The target is a pseudomurein-binding repeat protein from Methanobacteriales. The site spans two helices, neighbouring strands and loops, and the chain's C-terminal stretch.

Target sequence: MYIVIAHMEEAGDRVTGFMKSEGRLPNYVNCLCYDTLEVDHNIVDQNVTMPQFLYMATALLGSNGSVEIRDVNPASSPLDHMVSGQILESEYRSMAQNIKNFIESNGKAPNYANSSLGKIPFDMLIYIYARIYSFMGSYHMPPEHINIGFLQEDDSIEQV

Starting binder, a nanobody: EVQLVESGGGLVQPGGSLRLSCAASGVTSSTYVMGWFRQAPGKGREFVATHLNGRRSGRTNYADSVKGRFTISRDNAGNSVYLQMNSLRAEDTAVYYCLFVVDDRVNGGKYYVYWGQGTQVTVSS

Modelled complex:
């Protein structure tokens, strides 16, 4: 099963929407995917866990093509503190490469990623990369930055 | 109160040109994204062009169907966005909507999305 950017953009929208409305991670997200990379492929759906979502999201930023879905074990002891600030594109791409490499070497999601803002916990990493793909699906360019902080209550998004 | 007002739509013959304008008022934070989308009858809203305000320079992207014919631009203040449409075709007929995304850095990095009411573009003999 293979994921391309368009599949991640839709999945990123769904994860972002869930986290905004529920204030927590979803247990899984339904993703459309290809069964093969051949011209005659089928489009099928797959429920992916948040560890799998993080792997696909981070690996696909570096590949610009496709990523094969793989098993990813949960983080052993995720951090539960909050950080806030702004992450520029160069940094979230460099973080993505480090997260991808960690998962490939260890078979599990990291507890956190190092950043200019300190250690970013796993839950916040999900929200960061979900919003990056949601942004690309909405505005057809990678974001120049992503702001991080508390999960937002945002009544102004639906301006009357 | 943020308001977006589009103007510049109308009826034009194939091969003609139009310039759409969208003026934002009431914006109190940094404009992050400005863009144009369109909706033809019986179809979904379709991407046309975006301009992303970056820390160093702006970036633009266009739908493949309009590349080379349409140009997005903005004023220096970032309160207005424009779409120059050249070599218009019948398939460009649609309601055109402007989009502003505002980055509220004070409220934990919330992004506020505003849509205009739309302006009709009709390309017909």
């Amino acid at each position: 099963m293979y994921i391309v950017i368009a599949h991640m953009e839709e999945a990123g929208d769904r994860v972002t929407g869930f986290m905004k409305s529920e204030g927590r991670l979803p247990n899984y997200v339904n993703c459309l995917c290809y069964d093969t990379l051949e011209v005659d492929h089928n489009i099928v759906d797959q429920n992916v866990t948040m560890p799998q979502f993080l792997y696909m999201a981070t690996a696909l930023l570096g590949s610009n093509g496709s990523v094969e879905i793989r098993d990813v074990n949960p983080a052993s002891s995720p951090l539960d503190h909050m950080v806030s600030g702004q992450i520029l594109e160069s940094e979230y791409r460099s973080m993505a490469q480090n997260i991808k490499n960690f998962i490939e070497s260890n078979g599990k999601a990291p507890n956190y990623a190092n950043s200019s803002l300190g250690k970013i916990p796993f839950d916040m990493l999900i929200y960061i990369y979900a919003r990056i793909y949601s942004f690309m699906g909405s505005y057809h360019m990678p974001p120049e930055h992503i702001n991080i902080g508390f999960l937002q209550e945002d009544d102004s998004i639906e301006q009357v | 109160e943020v308001q977006l007002v589009e103007s510049g739509g109308g009826l034009v013959q194939p091969g003609g040109s139009l310039r759409l304008s969208c003026a934002a008022s009431g914006v109190t934070s940094s404009t992050y994204v400005m863009g144009w989308f369109r909706q033809a009858p019986g179809k979904g809203r379709e991407f046309v062009a975006t301009h992303l305000n970056g820390r160093r320079s702006g970036r633009t992207n266009y739908a493949d169907s309009v590349k080379g014919r349409f140009t997005i631009s903005r004023d220096n203040a970032g309160n207005s966005v424009y779409l120059q449409m050249n070599s218009l075709r019948a398939e460009d007929t649609a309601v055109y909507y402007c989009l502003f995304v505002v980055d509220d850095r004070v409220n934990g990095g919330k992004y506020y999305v505003y849509w205009g009411q739309g302006t009709q573009v009709t390309v017909s003999s």

Numbering is sequential, not by an antibody scheme, and residues belong to the binder unless marked as the target's. Every structure and binding outcome here is computed; none is measured.

## Candidate 1

V33 in CDR1 rests on target F135 and Y139. R55 in CDR2 hydrogen-bonds to target Q86 and E144, and V113 in CDR3 grazes target Y139. Do V33→P, R55→W and V113→E make the binder stick better?

Prediction: No, much worse, with no reliable pose. Proline may distort CDR1, or tryptophan may crowd the site.

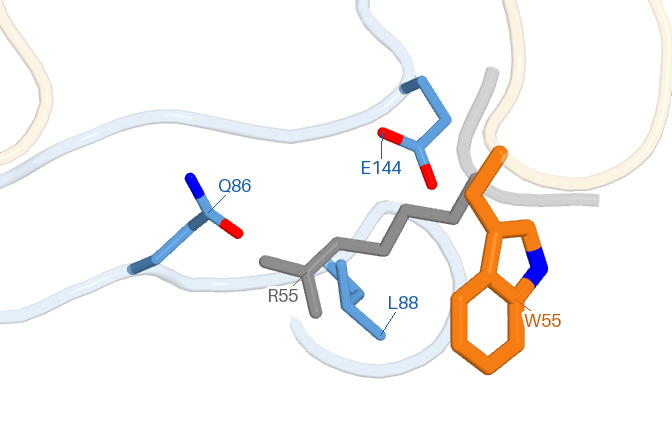
R55→W, overlaid on the earlier pose near target Q86, L88 and E144, with the old side chain gray, the new orange and the target blue. Here and below, any dashes link polar atoms that lie close in one sampled model; some don't hold up in repeat predictions, and the text doesn't count them.

## Candidate 2

R55 lies against target L88 and E144, R59 in CDR2 salt-bridges target E89, and Y111 in CDR3 hydrogen-bonds to target N147's backbone. Is binding worse after R55→L, R59→G and Y111→W?

Prediction: Yes, far worse. The complex is uncertain, plausibly because glycine cannot form the salt bridge.

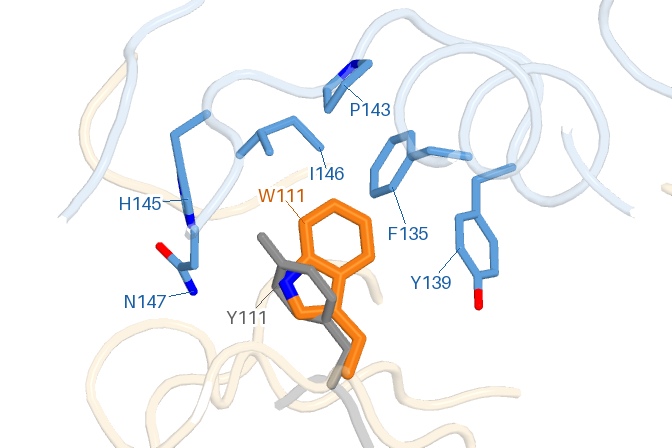
Y111→W on the earlier pose, near target F135, H145 and N147.

## Candidate 3

R59 pairs with target E89, while D103 in CDR3 hydrogen-bonds to target H145 and, like Y111, to target N147. Do R59→M, D103→Y and Y111→W keep, gain or lose binding?

Prediction: A large loss, without a dependable pose. Removing two charged partners while adding bulk may be responsible.

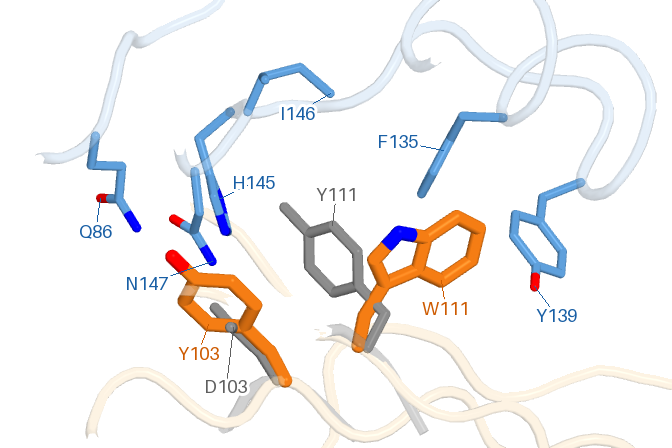
Y111→W and D103→Y on the earlier pose, near target H145 and N147.

## Candidate 4

V33 and CDR3's L99 both touch target Y139, and CDR2's G54 brushes target E144. Could V33→I, G54→I and L99→H boost affinity?

Prediction: No, it likely falls sharply, and placement is unclear. Histidine may be too polar here, or position 54 may need glycine's flexibility.

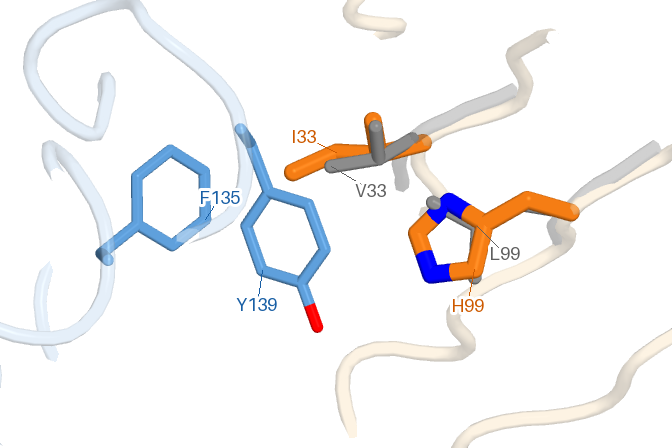
V33→I and L99→H on the earlier pose, beside target F135 and Y139.

## Candidate 5

V33 meets target F135 and Y139, G58 in CDR2 has no steady partner, and D103 bonds to target H145 and N147. Is binding diminished by V33→I, G58→S and D103→E?

Prediction: No, it is enhanced, and all three enter the running best. I33 contacts target F135, E103 bonds to target H145, and S58 stays free. R55 loses its bond to target Q86, and the contacts do not explain the gain. Still, I33 looks an unlikely sole cause of candidate 4's loss.

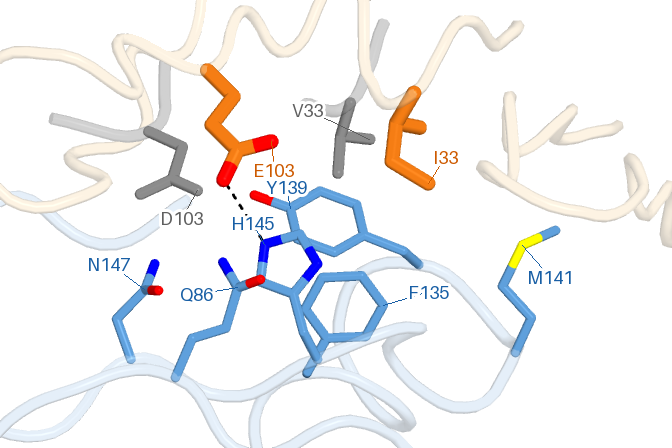
D103→E and V33→I near target F135, Y139 and H145.

## Candidate 6

L52 in CDR2 nestles against target F135 and M141, G54 skims target E144, and R59 pairs with target E89. Do L52→R, G54→S and R59→L improve binding?

Prediction: No, it is much weaker, and no trustworthy pose emerges. Putting charge on a hydrophobic patch and removing the salt bridge could each hurt.

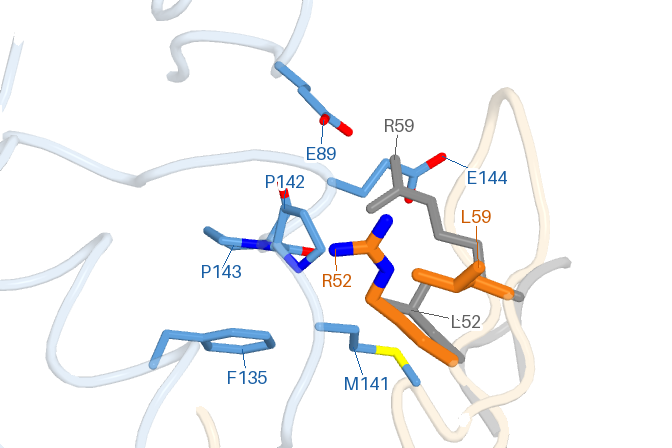
L52→R and R59→L on the earlier pose, near target E89, F135 and M141.

## Candidate 7

Y32 in CDR1 lies on target F135, E144 and H145, R59 pairs with target E89, and CDR3's V101 touches target Y139. Do Y32→F, R59→A and V101→F make a worse binder?

Prediction: Yes, far worse, with no settled pose. The salt bridge is again removed, and F101 may be too large.

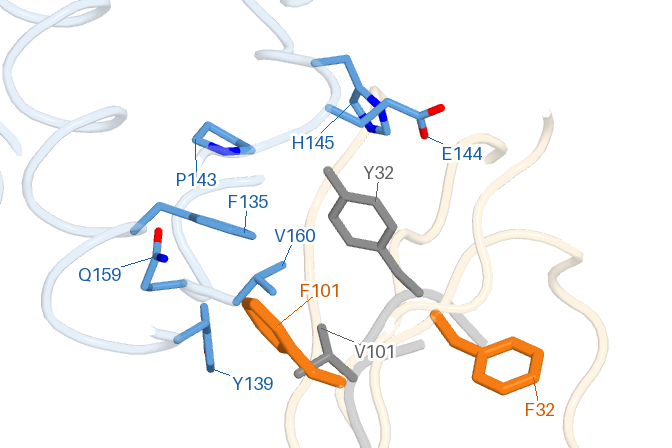
V101→F and Y32→F on the earlier pose, near target F135, Y139 and H145.

## Candidate 8

Y32 and E103 both contact target H145, while CDR3's K110 grazes target S156. How is binding expected to fare with Y32→H, E103→Y and K110→Y?

Prediction: It drops steeply, and the pose is unreliable. Y103 also features in candidate 3, so a ring may fit poorly there.

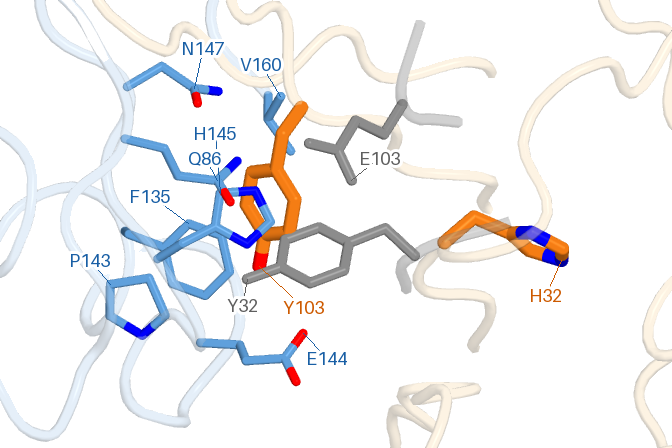
E103→Y and Y32→H on the earlier pose, near target E144, H145 and N147.

## Candidate 9

T50 in CDR2 hydrogen-bonds to target Y139's backbone. In CDR3, G109's backbone bonds to target N147, and Y112 brushes target E158 and V160. Could T50→I, G109→Y and Y112→R strengthen binding?

Prediction: No, it likely weakens greatly, leaving placement uncertain. Losing threonine's hydroxyl is one possible cause.

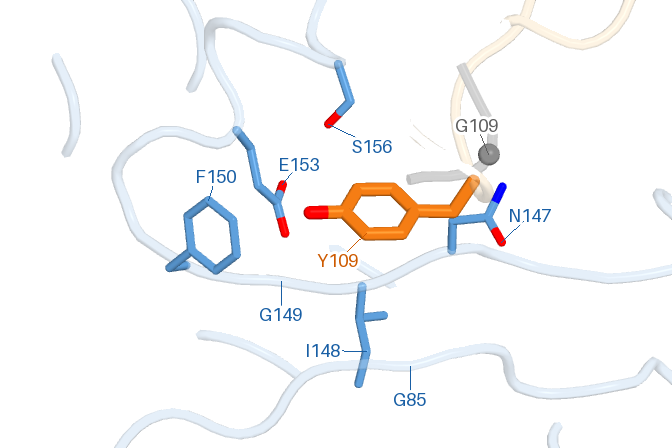
G109→Y on the earlier pose, near target N147, F150 and S156.

## Candidate 10

G109 bonds to target N147 and Y111 to target H145, while V113 only skims target Y139, Q159 and V160. Is binding diminished by G109→Y, Y111→L and V113→E?

Prediction: No, it is enhanced, and all three join the running best. Y109 rests on target N147, L111 on target F135, and E113 hydrogen-bonds to target Y139 and Q159. Their backbones bond to those of target D155, S156 and E158, and this strand-like pairing probably helps. Y109 and E113 both appear in earlier losses, so context seems to matter.

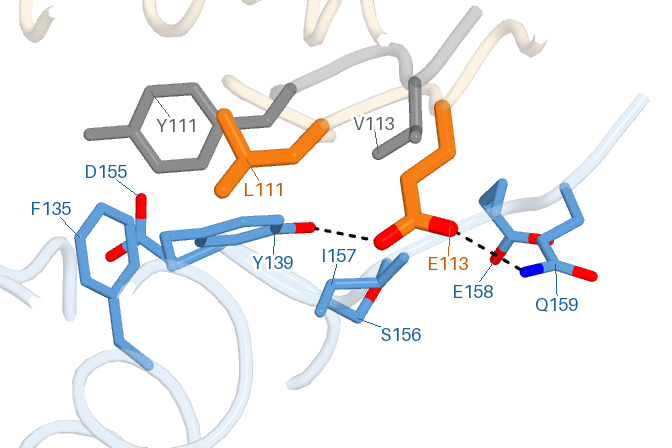
Y111→L and V113→E beside target F135, Y139 and S156 through Q159.

## Candidate 11

I33 and L52 flank target F135, and Y109 covers target N147. Do I33→E, L52→F and Y109→R tighten binding?

Prediction: No, it is far weaker, with no credible pose. Glutamate against the target's aromatic rings is probably costly.

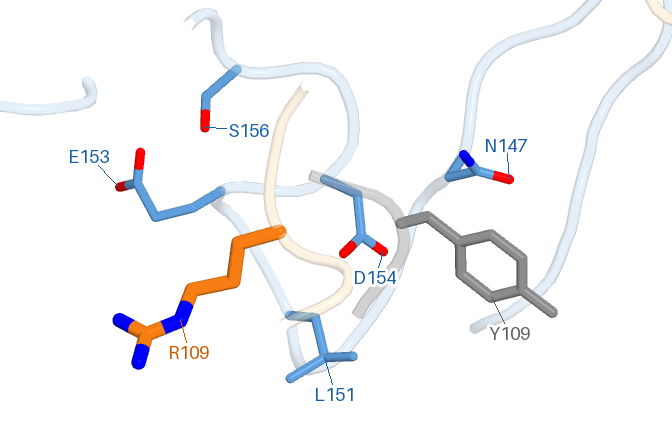
Y109→R on the earlier pose, near target N147, E153 and D154.

## Candidate 12

L52 touches target F135 and M141, K110 grazes the target's acidic tail, and CDR3's Y114 rests on target V160. Is binding worse after L52→E, K110→R and Y114→S?

Prediction: Yes, much worse, and the complex is doubtful. E52 and S114 both give up hydrophobic contact, which may explain it.

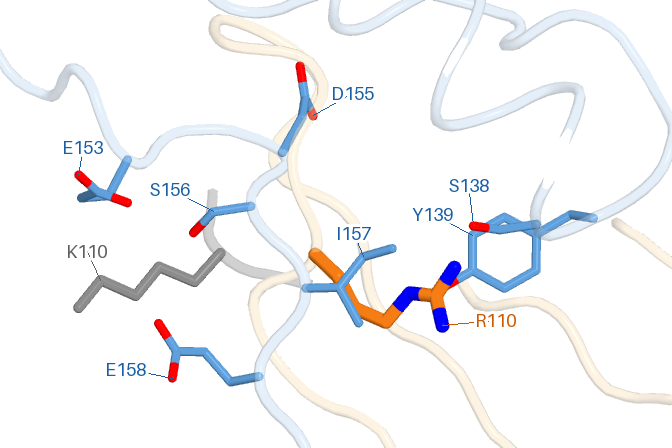
K110→R on the earlier pose, near target E153, D155 and E158.

## Candidate 13

Y32 lies on target F135, E144 and H145, CDR3's R105 brushes target Q86 and H145, and Y109 covers target N147. Do Y32→Q, R105→A and Y109→F keep, gain or lose binding?

Prediction: They likely lose binding. Q32 bonds to target H145, A105 has no partner, and F109 spreads over target N147 to G149 without the backbone bond to target D155. L52 leaves target F135, and R56 leaves target L88 and E144, so a loosened CDR2 may contribute.

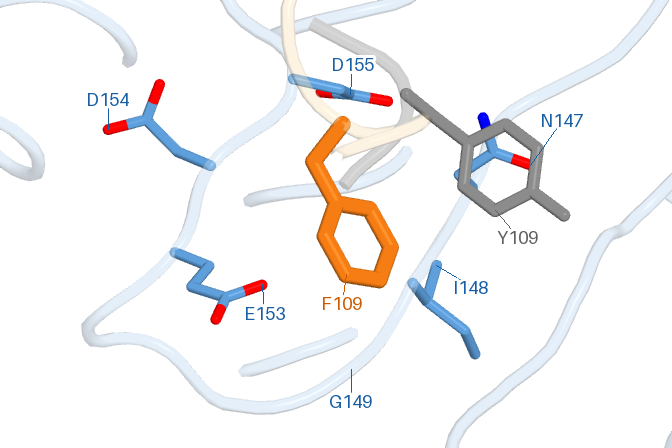
Y109→F beside target N147, I148 and G149.

## Candidate 14

Y32 touches target F135, E144 and H145, R55's backbone bonds to target E144, and Y112 rests on target E158. Could Y32→V, R55→L and Y112→F boost affinity?

Prediction: No, it likely stays level, and the running best stands. V32 only grazes target H145 and F112 loses contact, but L55 keeps the backbone bond, which needs no particular side chain. Y109 reaches target F150, perhaps offsetting losses at L52, R56 and L111.

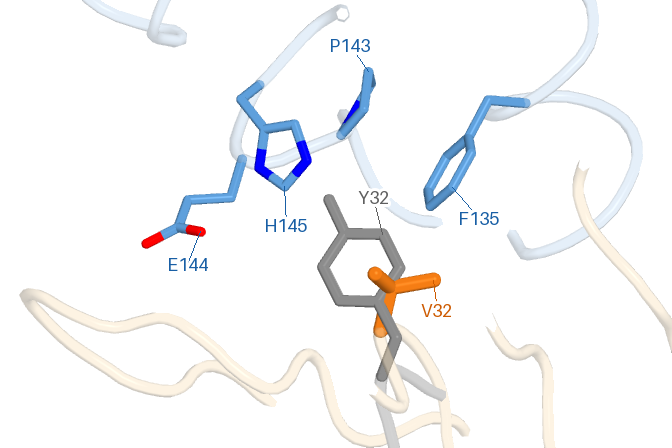
Y32→V near target F135, E144 and H145.

## Candidate 15

Y32 and L52 share target F135, while CDR3's G108 has no steady contact. Is binding diminished by Y32→L, L52→D and G108→I?

Prediction: Yes, severely, with no clear pose. Since position 32 tolerates valine, a charged D52 or a stiffened CDR3 seems the likelier cause.

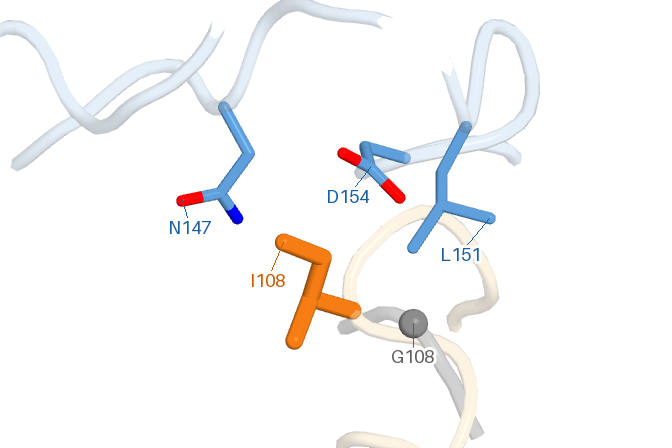
G108→I on the earlier pose, near target N147, L151 and D154.

## Candidate 16

L52 meets target F135 and M141, CDR2's R56 contacts target L88 and E144, and E103 bonds to target H145 near the like-charged target D155. Do L52→W, R56→N and E103→H improve binding?

Prediction: No, it worsens greatly, and the pose is uncertain. Tryptophan may overfill leucine's space, outweighing any relief of repulsion.

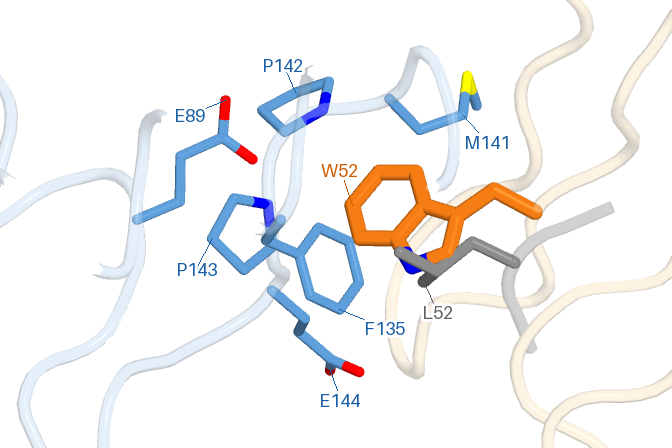
L52→W near target F135, M141 and P142.

## Candidate 17

L52 touches target F135 and M141, G54 skims target E144, and R56 rests on target L88 and bonds through its backbone to target E144. Is binding worse after L52→V, G54→D and R56→P?

Prediction: Yes, far worse. V52 reaches only target M141, D54 sits beside the like-charged target E144, and P56 has no backbone NH to donate. All three plausibly contribute.

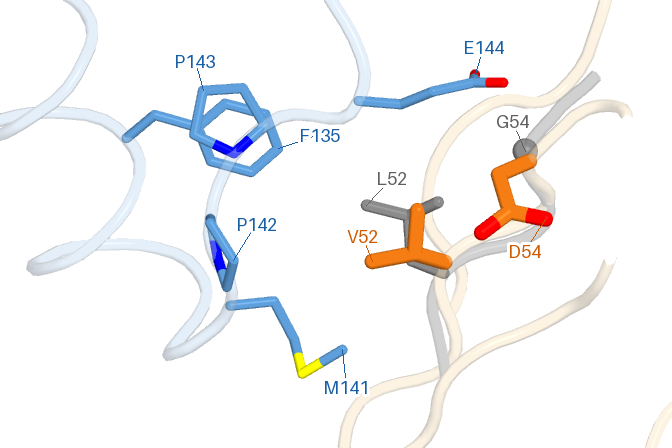
L52→V and G54→D near target F135, M141 and E144.

## Candidate 18

E103 bonds to target H145, K110 brushes the target's acidic tail, and E113 bonds to target Y139 and Q159. How is binding expected to fare with E103→Q, K110→N and E113→I?

Prediction: It falls heavily, without a dependable pose. Isoleucine cannot make E113's side-chain hydrogen bonds, which may matter here.

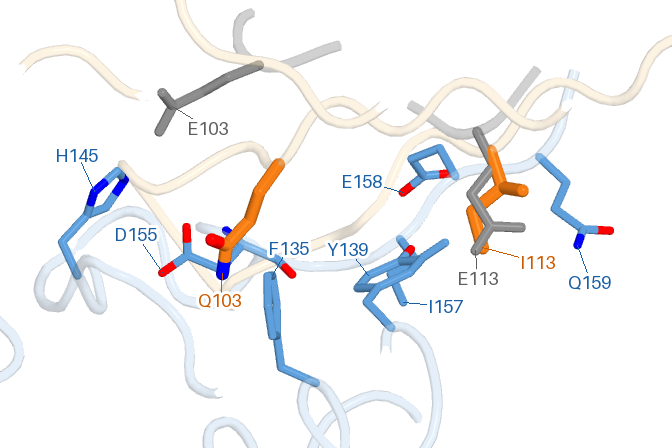
E113→I and E103→Q on the earlier pose, near target Y139, H145 and Q159.

## What the predictions favor

Candidate 10 is the overall best, with a confidently modelled interface and far better predicted binding than the start. It carries V33→I, G58→S, D103→E, G109→Y, Y111→L and V113→E.

Final sequence: EVQLVESGGGLVQPGGSLRLSCAASGVTSSTYIMGWFRQAPGKGREFVATHLNGRRSSRTNYADSVKGRFTISRDNAGNSVYLQMNSLRAEDTAVYYCLFVVEDRVNGYKLYEYWGQGTQVTVSS

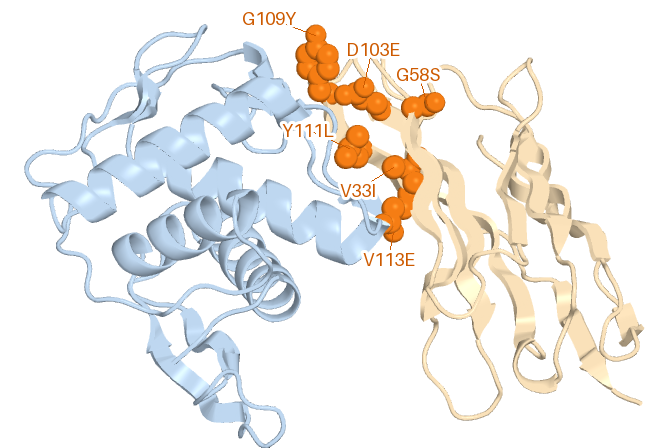
The final complex, with the target pale blue, the binder pale orange and the changed side chains as orange spheres.

No replacement is tested alone, so each preference is an inference. The predictions favor medium-sized hydrophobic side chains around target F135, Y139 and M141, supplied by I33, L52, L99, V101 and L111, with framework F37 and F47 against target H140. Polar anchors surround this core: T50 and N61 to the target's backbone, R59 to target E89, and E103 to target H145.

CDR3 does best paired backbone to backbone with the target's tail, with Y109 over target N147 and E113 bonding to target Y139 and Q159. Positions 32, 55 and 112 appear more forgiving.

The predictions argue against charge at 33 or 52, proline at 33 or 56, and rings at 103. Every candidate that replaces L52, G54 or R59 has much weaker predicted binding, so these are best kept.